# Fitting a minibinder to an oily, acidic site

The binding site on this lipocalin-like domain-containing protein from Rhodospirillales poses a problem of mixed chemistry. Oily side chains, which favor burial, lie beside aspartates and a glutamate, which are costly to take out of water without a polar partner. A 90-residue helical minibinder has to accommodate both.

Target sequence: MTGKAHPMLGKWQITSMDLWDGAFIDLLGPGYIRFDADGGGEFAFGAVQGGLDCGFASHSIDFTWEGSDEMDPARCDDDAQLEEDGTITGEIRSHRGDEASFTTRRW

Starting binder: SNEALEKAKSALKVVERIEERGRDNPEREKKHKFVYENLRKVAEIALKDLSKTREELKRIVEEYAKEFKDPKNKAFFLKLANVLVDKLFQ

The two are predicted to dock like this:
Amino acid sequence: MTGKAHPMLGKWQITSMDLWDGAFIDLLGPGYIRFDADGGGEFAFGAVQGGLDCGFASHSIDFTWEGSDEMDPARCDDDAQLEEDGTITGEIRSHRGDEASFTTRRW
Amino acid sequence: SNEALEKAKSALKVVERIEERGRDNPEREKKHKFVYENLRKVAEIALKDLSKTREELKRIVEEYAKEFKDPKNKAFFLKLANVLVDKLFQ
């Protein structure tokens, strides 16, 4: 935003998801999502990872991502929003249209 | 040791979780079966012989990696297998 960093920038630990338990989320390392000031970013949880292309609003981010789900290429459009308690919540869709909601805390 | 046994059991559970995810999607399971089988073999070797060193397990991972024809499957196998091995020796 004009002269002030967006409140959702930086790295966030994924602390829970509705479809996955913590053991899966952290399969290949602690699950996370990172939003960069240049509109880039990335996430990783379980065996899913993606690079982000973000569009910023005042308290939310719409993003597209491209990456992999296990060995398969994967791509989708998803979103995240900043909650009043300072956490970020959002959705990351798996292949076949399943949605995995997620909750975070600052890394 | 008891710590080594628990780490080997944990590695096997991780592999089982990935296999269960593939089982819920028949097309994924069909494509990825060889990866799942070899990940399970690595975890089972670690469980059966807790005296294996990191170097020995990584050598076994590399030998299994040579059997992959598809580079995406090879890359995923290596990524996950090396993470599993490294967790055994944390």
């Amino acid at each position: 935003m004009t002269g002030k960093a967006h409140p959702m920038l930086g790295k966030w630990q994924i602390t829970s998801m509705d479809l996955w338990d913590g053991a899966f989320i952290d399969l290949l390392g602690p699950g996370y999502i990172r939003f960069d000031a240049d509109g880039g970013g990335e996430f990783a949880f379980g065996a899913v990872q993606g690079g982000l292309d973000c569009g910023f609003a005042s308290h939310s981010i719409d993003f597209t991502w491209e990456g992999s789900d296990e060995m398969d290429p994967a791509r989708c459009d998803d979103d995240a929003q900043l909650e009043e308690d300072g956490t970020i919540t959002g959705e990351i869709r798996s292949h076949r249209g399943d949605e995995a909601s997620f909750t975070t805390r600052r890394w | 040791s008891n710590e080594a046994l628990e780490k080997a059991k944990s590695a096997l559970k991780v592999v089982e979780r990935i296999e269960e995810r593939g089982r819920d999607n028949p097309e994924r399971e069909k494509k990825h079966k060889f990866v799942y089988e070899n990940l399970r073999k690595v975890a089972e070797i670690a469980l059966k012989d807790l005296s294996k060193t990191r170097e020995e397990l990584k050598r076994i991972v590399e030998e299994y990696a040579k059997e992959f024809k598809d580079p995406k499957n090879k890359a995923f196998f290596l990524k996950l297998a090396n993470v599993l091995v490294d967790k055994l020796f944390q």

All structures and binding outcomes here are computer predictions, not measurements. Each trial makes one or two swaps in the template, the best design so far. Target residues are always labelled as such; all others belong to the binder.

## Trial 1

Q: Is the Val14Met, Asn25Ser variant predicted to bind less or more avidly than the starting template?

A: Less avidly, so the template stays. Val14, in helix 1, rests against target Leu27, while Asn25, in a loop, only grazes target Arg96. The variant cannot be placed reliably, leaving the cause open.

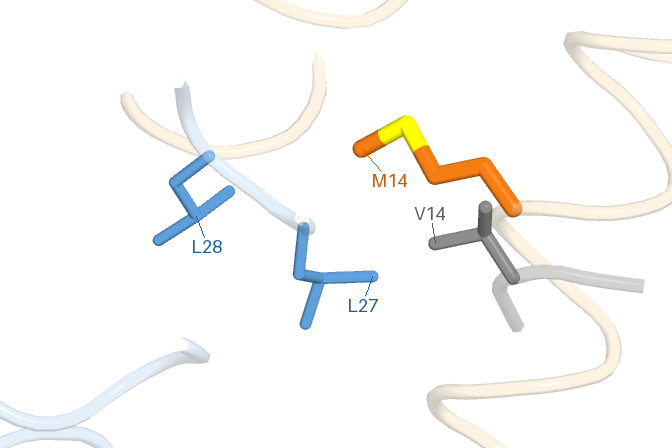
Val14Met near target Leu27 and Leu28, with the old side chain gray, the new one orange and target residues blue. Throughout, dashed lines are the polar contacts of just the one model drawn; the description keeps to bonds found in a majority of the models.

## Trial 2

Q: Do Phe76Ala and Leu80Ser reduce affinity for the target?

A: Yes, predicted affinity decreases, and neither is kept. From helix 4, Phe76 meets target Ala47, Glu70 and Met71, and Leu80 covers target Leu27 and Leu28. No dependable complex emerges, but shrinking both plausibly removes useful oily surface.

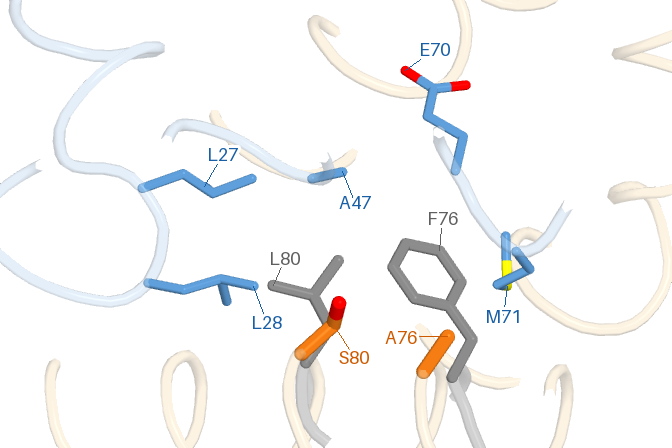
Phe76Ala and Leu80Ser with target Leu27, Leu28, Ala47, Glu70 and Met71.

## Trial 3

Q: Do Arg21Val and His32Asn cost us anything in binding?

A: Yes, modelled binding weakens, so both are dropped. Arg21 lies against target Trp20 and Phe24 and forms salt bridges with target Asp69 and Glu70. His32, in helix 2, touches target Met71 and hydrogen-bonds to target Asp72. The new arrangement is uncertain, but valine cannot form salt bridges.

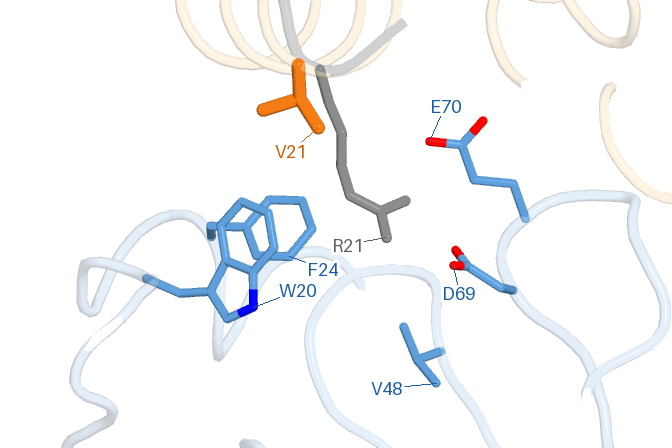
Arg21Val, overlaid on the template's pose, near target Trp20, Phe24, Asp69 and Glu70.

## Trial 4

Q: With Lys72Leu and Phe76Tyr, should we expect less or more avid binding?

A: About equally avid, so the template stands. Tyr76 keeps phenylalanine's contacts and adds a hydrogen bond to target Glu70, while Leu72, like the lysine, only brushes target Met71. His32 and Asn73 lose contact with that methionine, perhaps offsetting the gains.

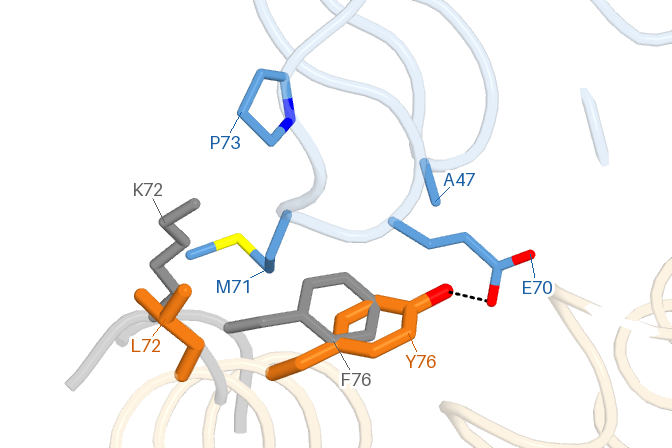
Phe76Tyr and Lys72Leu with target Ala47, Glu70, Met71 and Pro73.

## Trial 5

Q: Do Arg21Trp and Phe76Val reduce affinity?

A: Yes, computed affinity decreases, and both are set aside. Tryptophan lacks the charge that pairs Arg21 with target Asp69 and Glu70, and valine may be too short to reach target Met71 as Phe76 does. Without a trustworthy structure, these remain inferences.

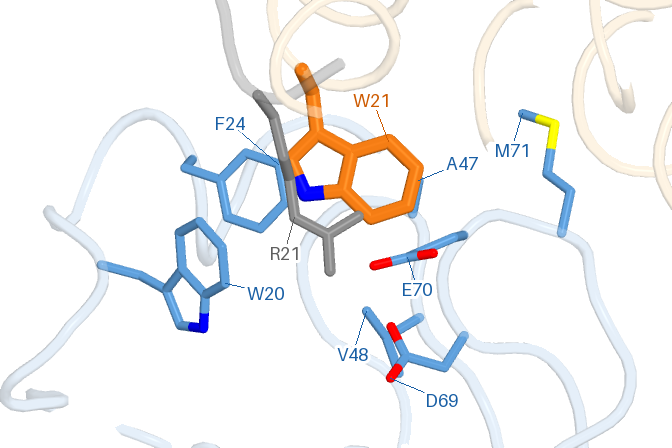
Arg21Trp among target Trp20, Phe24, Asp69 and Glu70.

## Trial 6

Q: Is there a binding cost to Arg21His and Arg28Tyr?

A: Yes, predicted binding falls, and the template stays. Both arginines pair with target Asp69 and Glu70, and Arg28 also with target Asp72. The variant's placement is unclear, but removing two positive charges probably suits this acidic loop poorly.

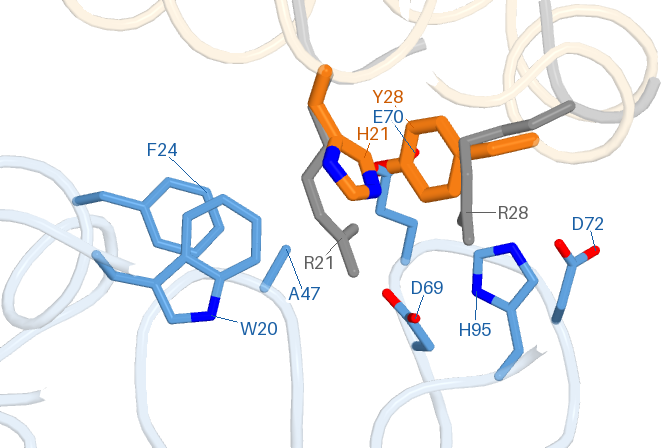
Arg21His and Arg28Tyr, overlaid on the template's pose, near target Asp69, Glu70 and Asp72.

## Trial 7

Q: Is the Phe76Leu variant predicted to bind less or more avidly than the template?

A: Far more avidly, and it becomes the template. Leu76 keeps target Glu70 and Met71 but gives up target Ala47. Along helix 1, Ile18 gains target Phe24, Val14 moves from target Leu27 to Ala23, and Arg21 trades target Glu70 for Asp98. This lone swap suggests that a medium-sized oily side chain lets the helices settle better than a ring does.

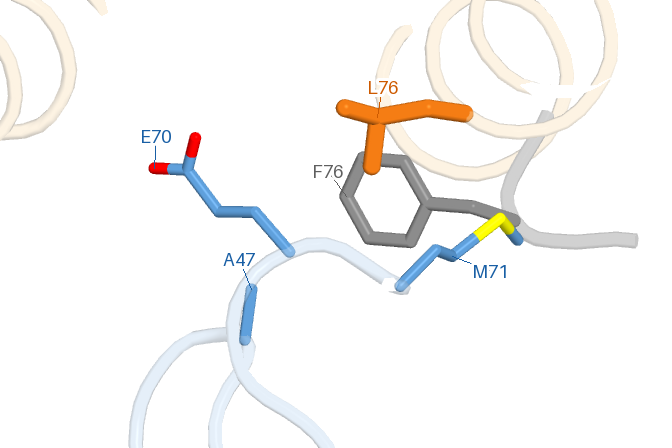
Phe76Leu beside target Ala47, Glu70 and Met71.

## Trial 8

Q: Does Tyr36Lys reduce affinity?

A: Yes, predicted affinity drops sharply, so Tyr36 stays. From helix 2, it both leans on and hydrogen-bonds to target Glu70. Lysine yields no reliable complex; an opposite charge is apparently no substitute for the ring and its hydroxyl.

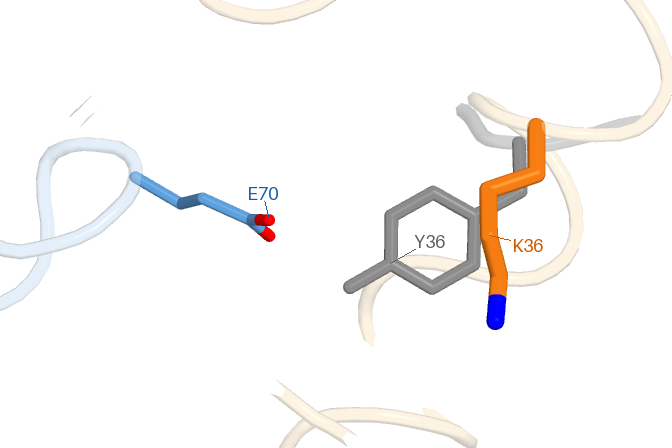
Tyr36Lys, overlaid on the template's pose, beside target Glu70.

## Trial 9

Q: Do Ile18Val and Lys87Arg cost us any binding?

A: Yes, a great deal in the prediction, and neither is kept. Ile18 sits against target Phe24 and Leu27, whereas valine, one carbon smaller, only skims target Leu27 and Glu70. Arg87 loosens lysine's contact with target Leu27, and Leu80 leaves target Leu28. Thinner packing is the likely cause.

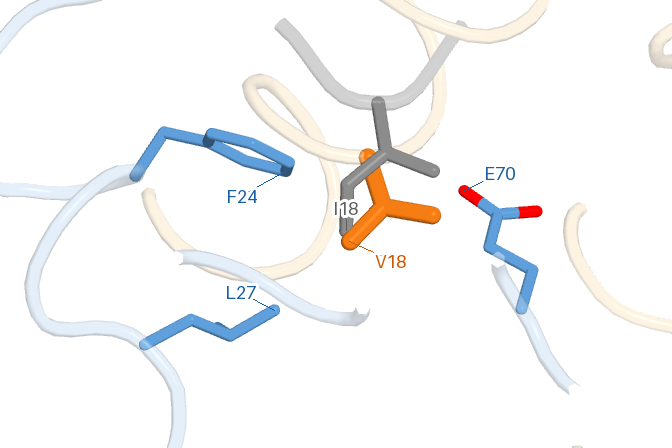
Ile18Val with target Phe24, Leu27 and Glu70.

## Trial 10

Q: Is Ile18Val with Glu20Phe expected to bind less or more avidly?

A: Far less avidly, so the template stands. Phe20 settles against target Trp20, which glutamate hardly reaches, but Val18 has no stable contact. Leu80 and Lys87 also lose target Leu28 and Leu27, respectively. Two setbacks now implicate Ile18Val, though neither isolates it.

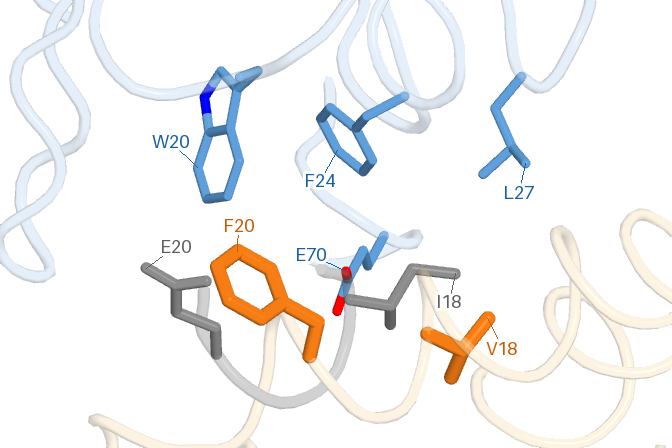
Ile18Val and Glu20Phe with target Trp20, Phe24, Leu27 and Glu70.

## Trial 11

Q: Do Ile18Gln and Arg28Ala reduce affinity?

A: Yes, computed affinity falls steeply, and both are dropped. Glutamine brings a polar amide to a position facing target Phe24 and Leu27. Alanine cannot keep Arg28's salt bridge to target Asp69 or hydrogen bond to target Ser94. Either could matter, as the complex is unresolved.

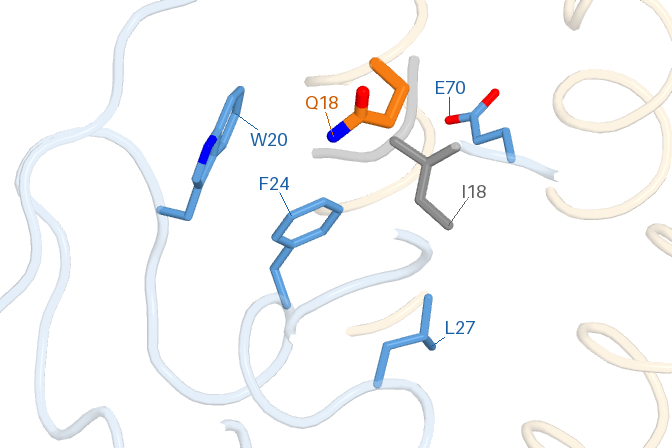
Ile18Gln, overlaid on the template's pose, near target Phe24 and Leu27.

## Trial 12

Q: Do Val14Arg and Lys79Tyr cost anything in binding?

A: Yes, the predicted loss is large, so the template stays. Val14 touches target Ala23, and Lys79 lies along target Leu28 and Met71. Bulkier replacements may crowd these spots, though no dependable structure shows it.

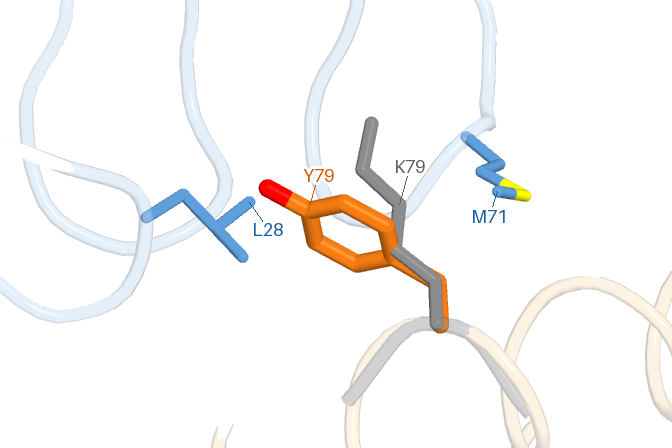
Lys79Tyr, overlaid on the template's pose, near target Leu28 and Met71.

## Trial 13

Q: Is the Asp24Asn, Leu80Ile variant predicted to bind less or more avidly?

A: More avidly, and both swaps enter the template. Asp24 scarcely meets target Asp98, whereas Asn24 rests on it and forms a hydrogen bond, plausibly also easing repulsion between like charges. Position 80 shifts from target Leu28 to Leu27, while Ile18 loses target Leu27 and Arg21 its bridge to target Asp98. The credit cannot be divided.

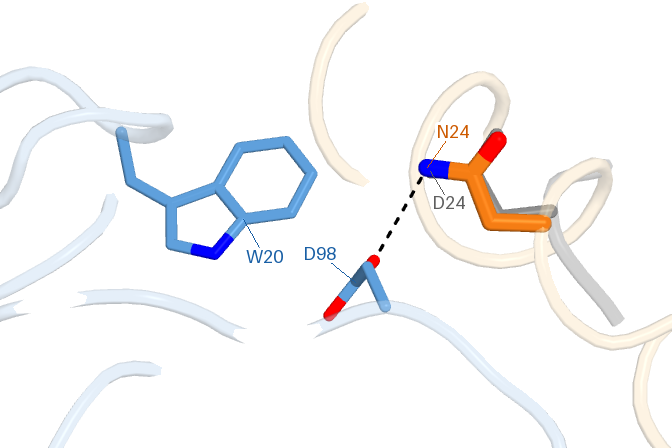
Asp24Asn with target Trp20 and Asp98.

## Trial 14

Q: Do Lys13Arg and Lys79Glu reduce affinity?

A: No, modelled affinity seems steady, and the template is unchanged. Lys13 grazes target Asp21, and Arg13 makes no lasting contact. Glu79 touches target Leu28 and Met71 just as lysine does, suggesting that the carbon chain matters more here than the charge.

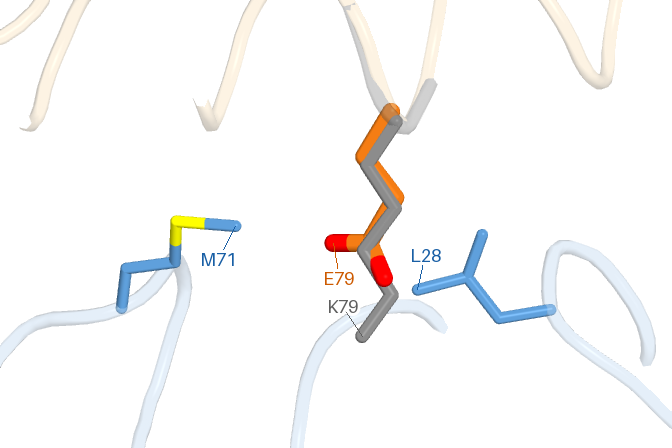
Lys79Glu beside target Leu28 and Met71.

## Trial 15

Q: Do Arg17Gln and Ile18Phe cost us any binding?

A: No, predicted binding gains, and both join the template. Phe18 extends isoleucine's contact with target Phe24 to target Leu27, Ala47 and Glu70. Gln17 replaces a salt bridge to target Asp21 with hydrogen bonds to its side chain and backbone, keeps target Phe24 and adds target Trp20. Val14 also gains target Phe24 and Leu27. Fuller packing probably helps, and either swap may contribute.

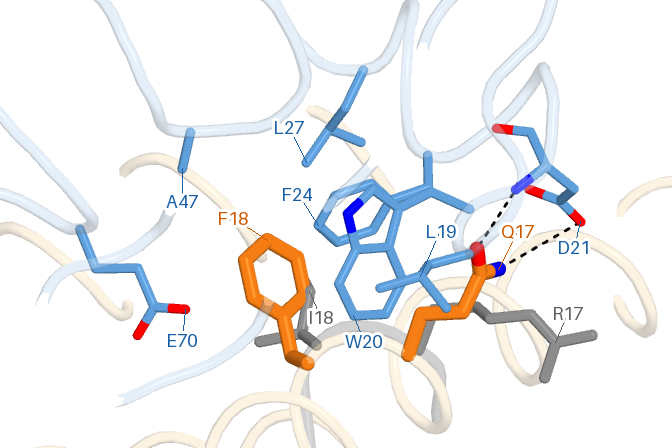
Arg17Gln and Ile18Phe among target Trp20, Asp21, Phe24, Leu27, Ala47 and Glu70.

## Trial 16

Q: With Lys13Asn and Lys72His, should we expect less or more avid binding?

A: About equally avid, so neither is kept. Asn13 turns a glancing contact with target Asp21 into a hydrogen bond. His72 stays against target Met71, trading a salt bridge with target Asp72 for hydrogen bonds to that aspartate and the methionine's backbone. Lys79 loses target Met71, and these changes may cancel.

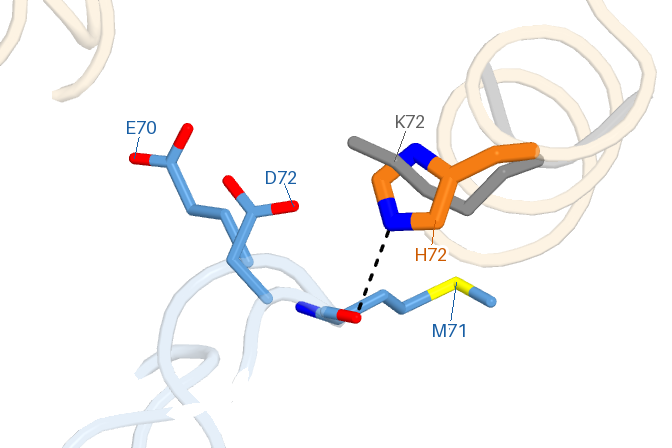
Lys72His with target Glu70, Met71 and Asp72.

## The overall best design

The template from trial 15 carries Arg17Gln, Ile18Phe, Asp24Asn, Phe76Leu and Leu80Ile, and is predicted to bind far better than the start.

Its sequence: SNEALEKAKSALKVVEQFEERGRNNPEREKKHKFVYENLRKVAEIALKDLSKTREELKRIVEEYAKEFKDPKNKALFLKIANVLVDKLFQ

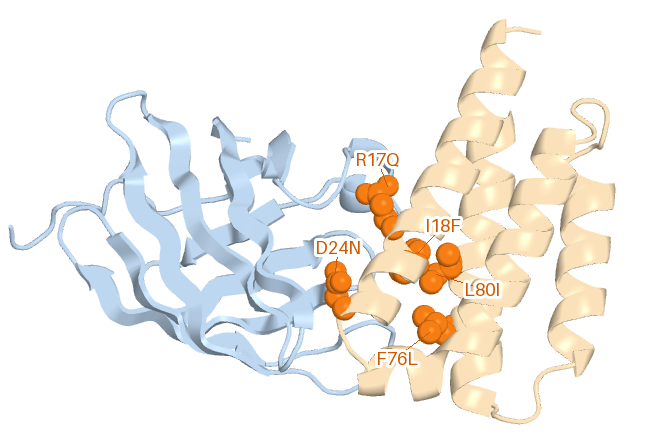
The final complex, with the target pale blue, the binder pale orange and side chains that differ from the start as orange spheres.

## What this target wants

The predictions favor well-fitted oily side chains over target Phe24, Leu27, Leu28 and Met71. Leucine at 76 has the clearest support. Position 18 appears to want hydrophobic bulk, with phenylalanine in the best design and Val14 and Ile80 sharing the patch.

Around target Asp69, Glu70 and Asp72, they favor keeping Arg21 and Arg28 for salt bridges and His32 and Tyr36 for hydrogen bonds. Not every acid needs a positive partner: neutral amides at 17 and 24 suit target Asp21 and Asp98. Positions 13 and 72 seem tolerant.

The predictions discourage lysine at 36. Less certainly, because those swaps come in pairs, they also discourage valine or glutamine at 18, small side chains at 76 and 80, bulky ones at 14, and replacing Arg21 or Arg28.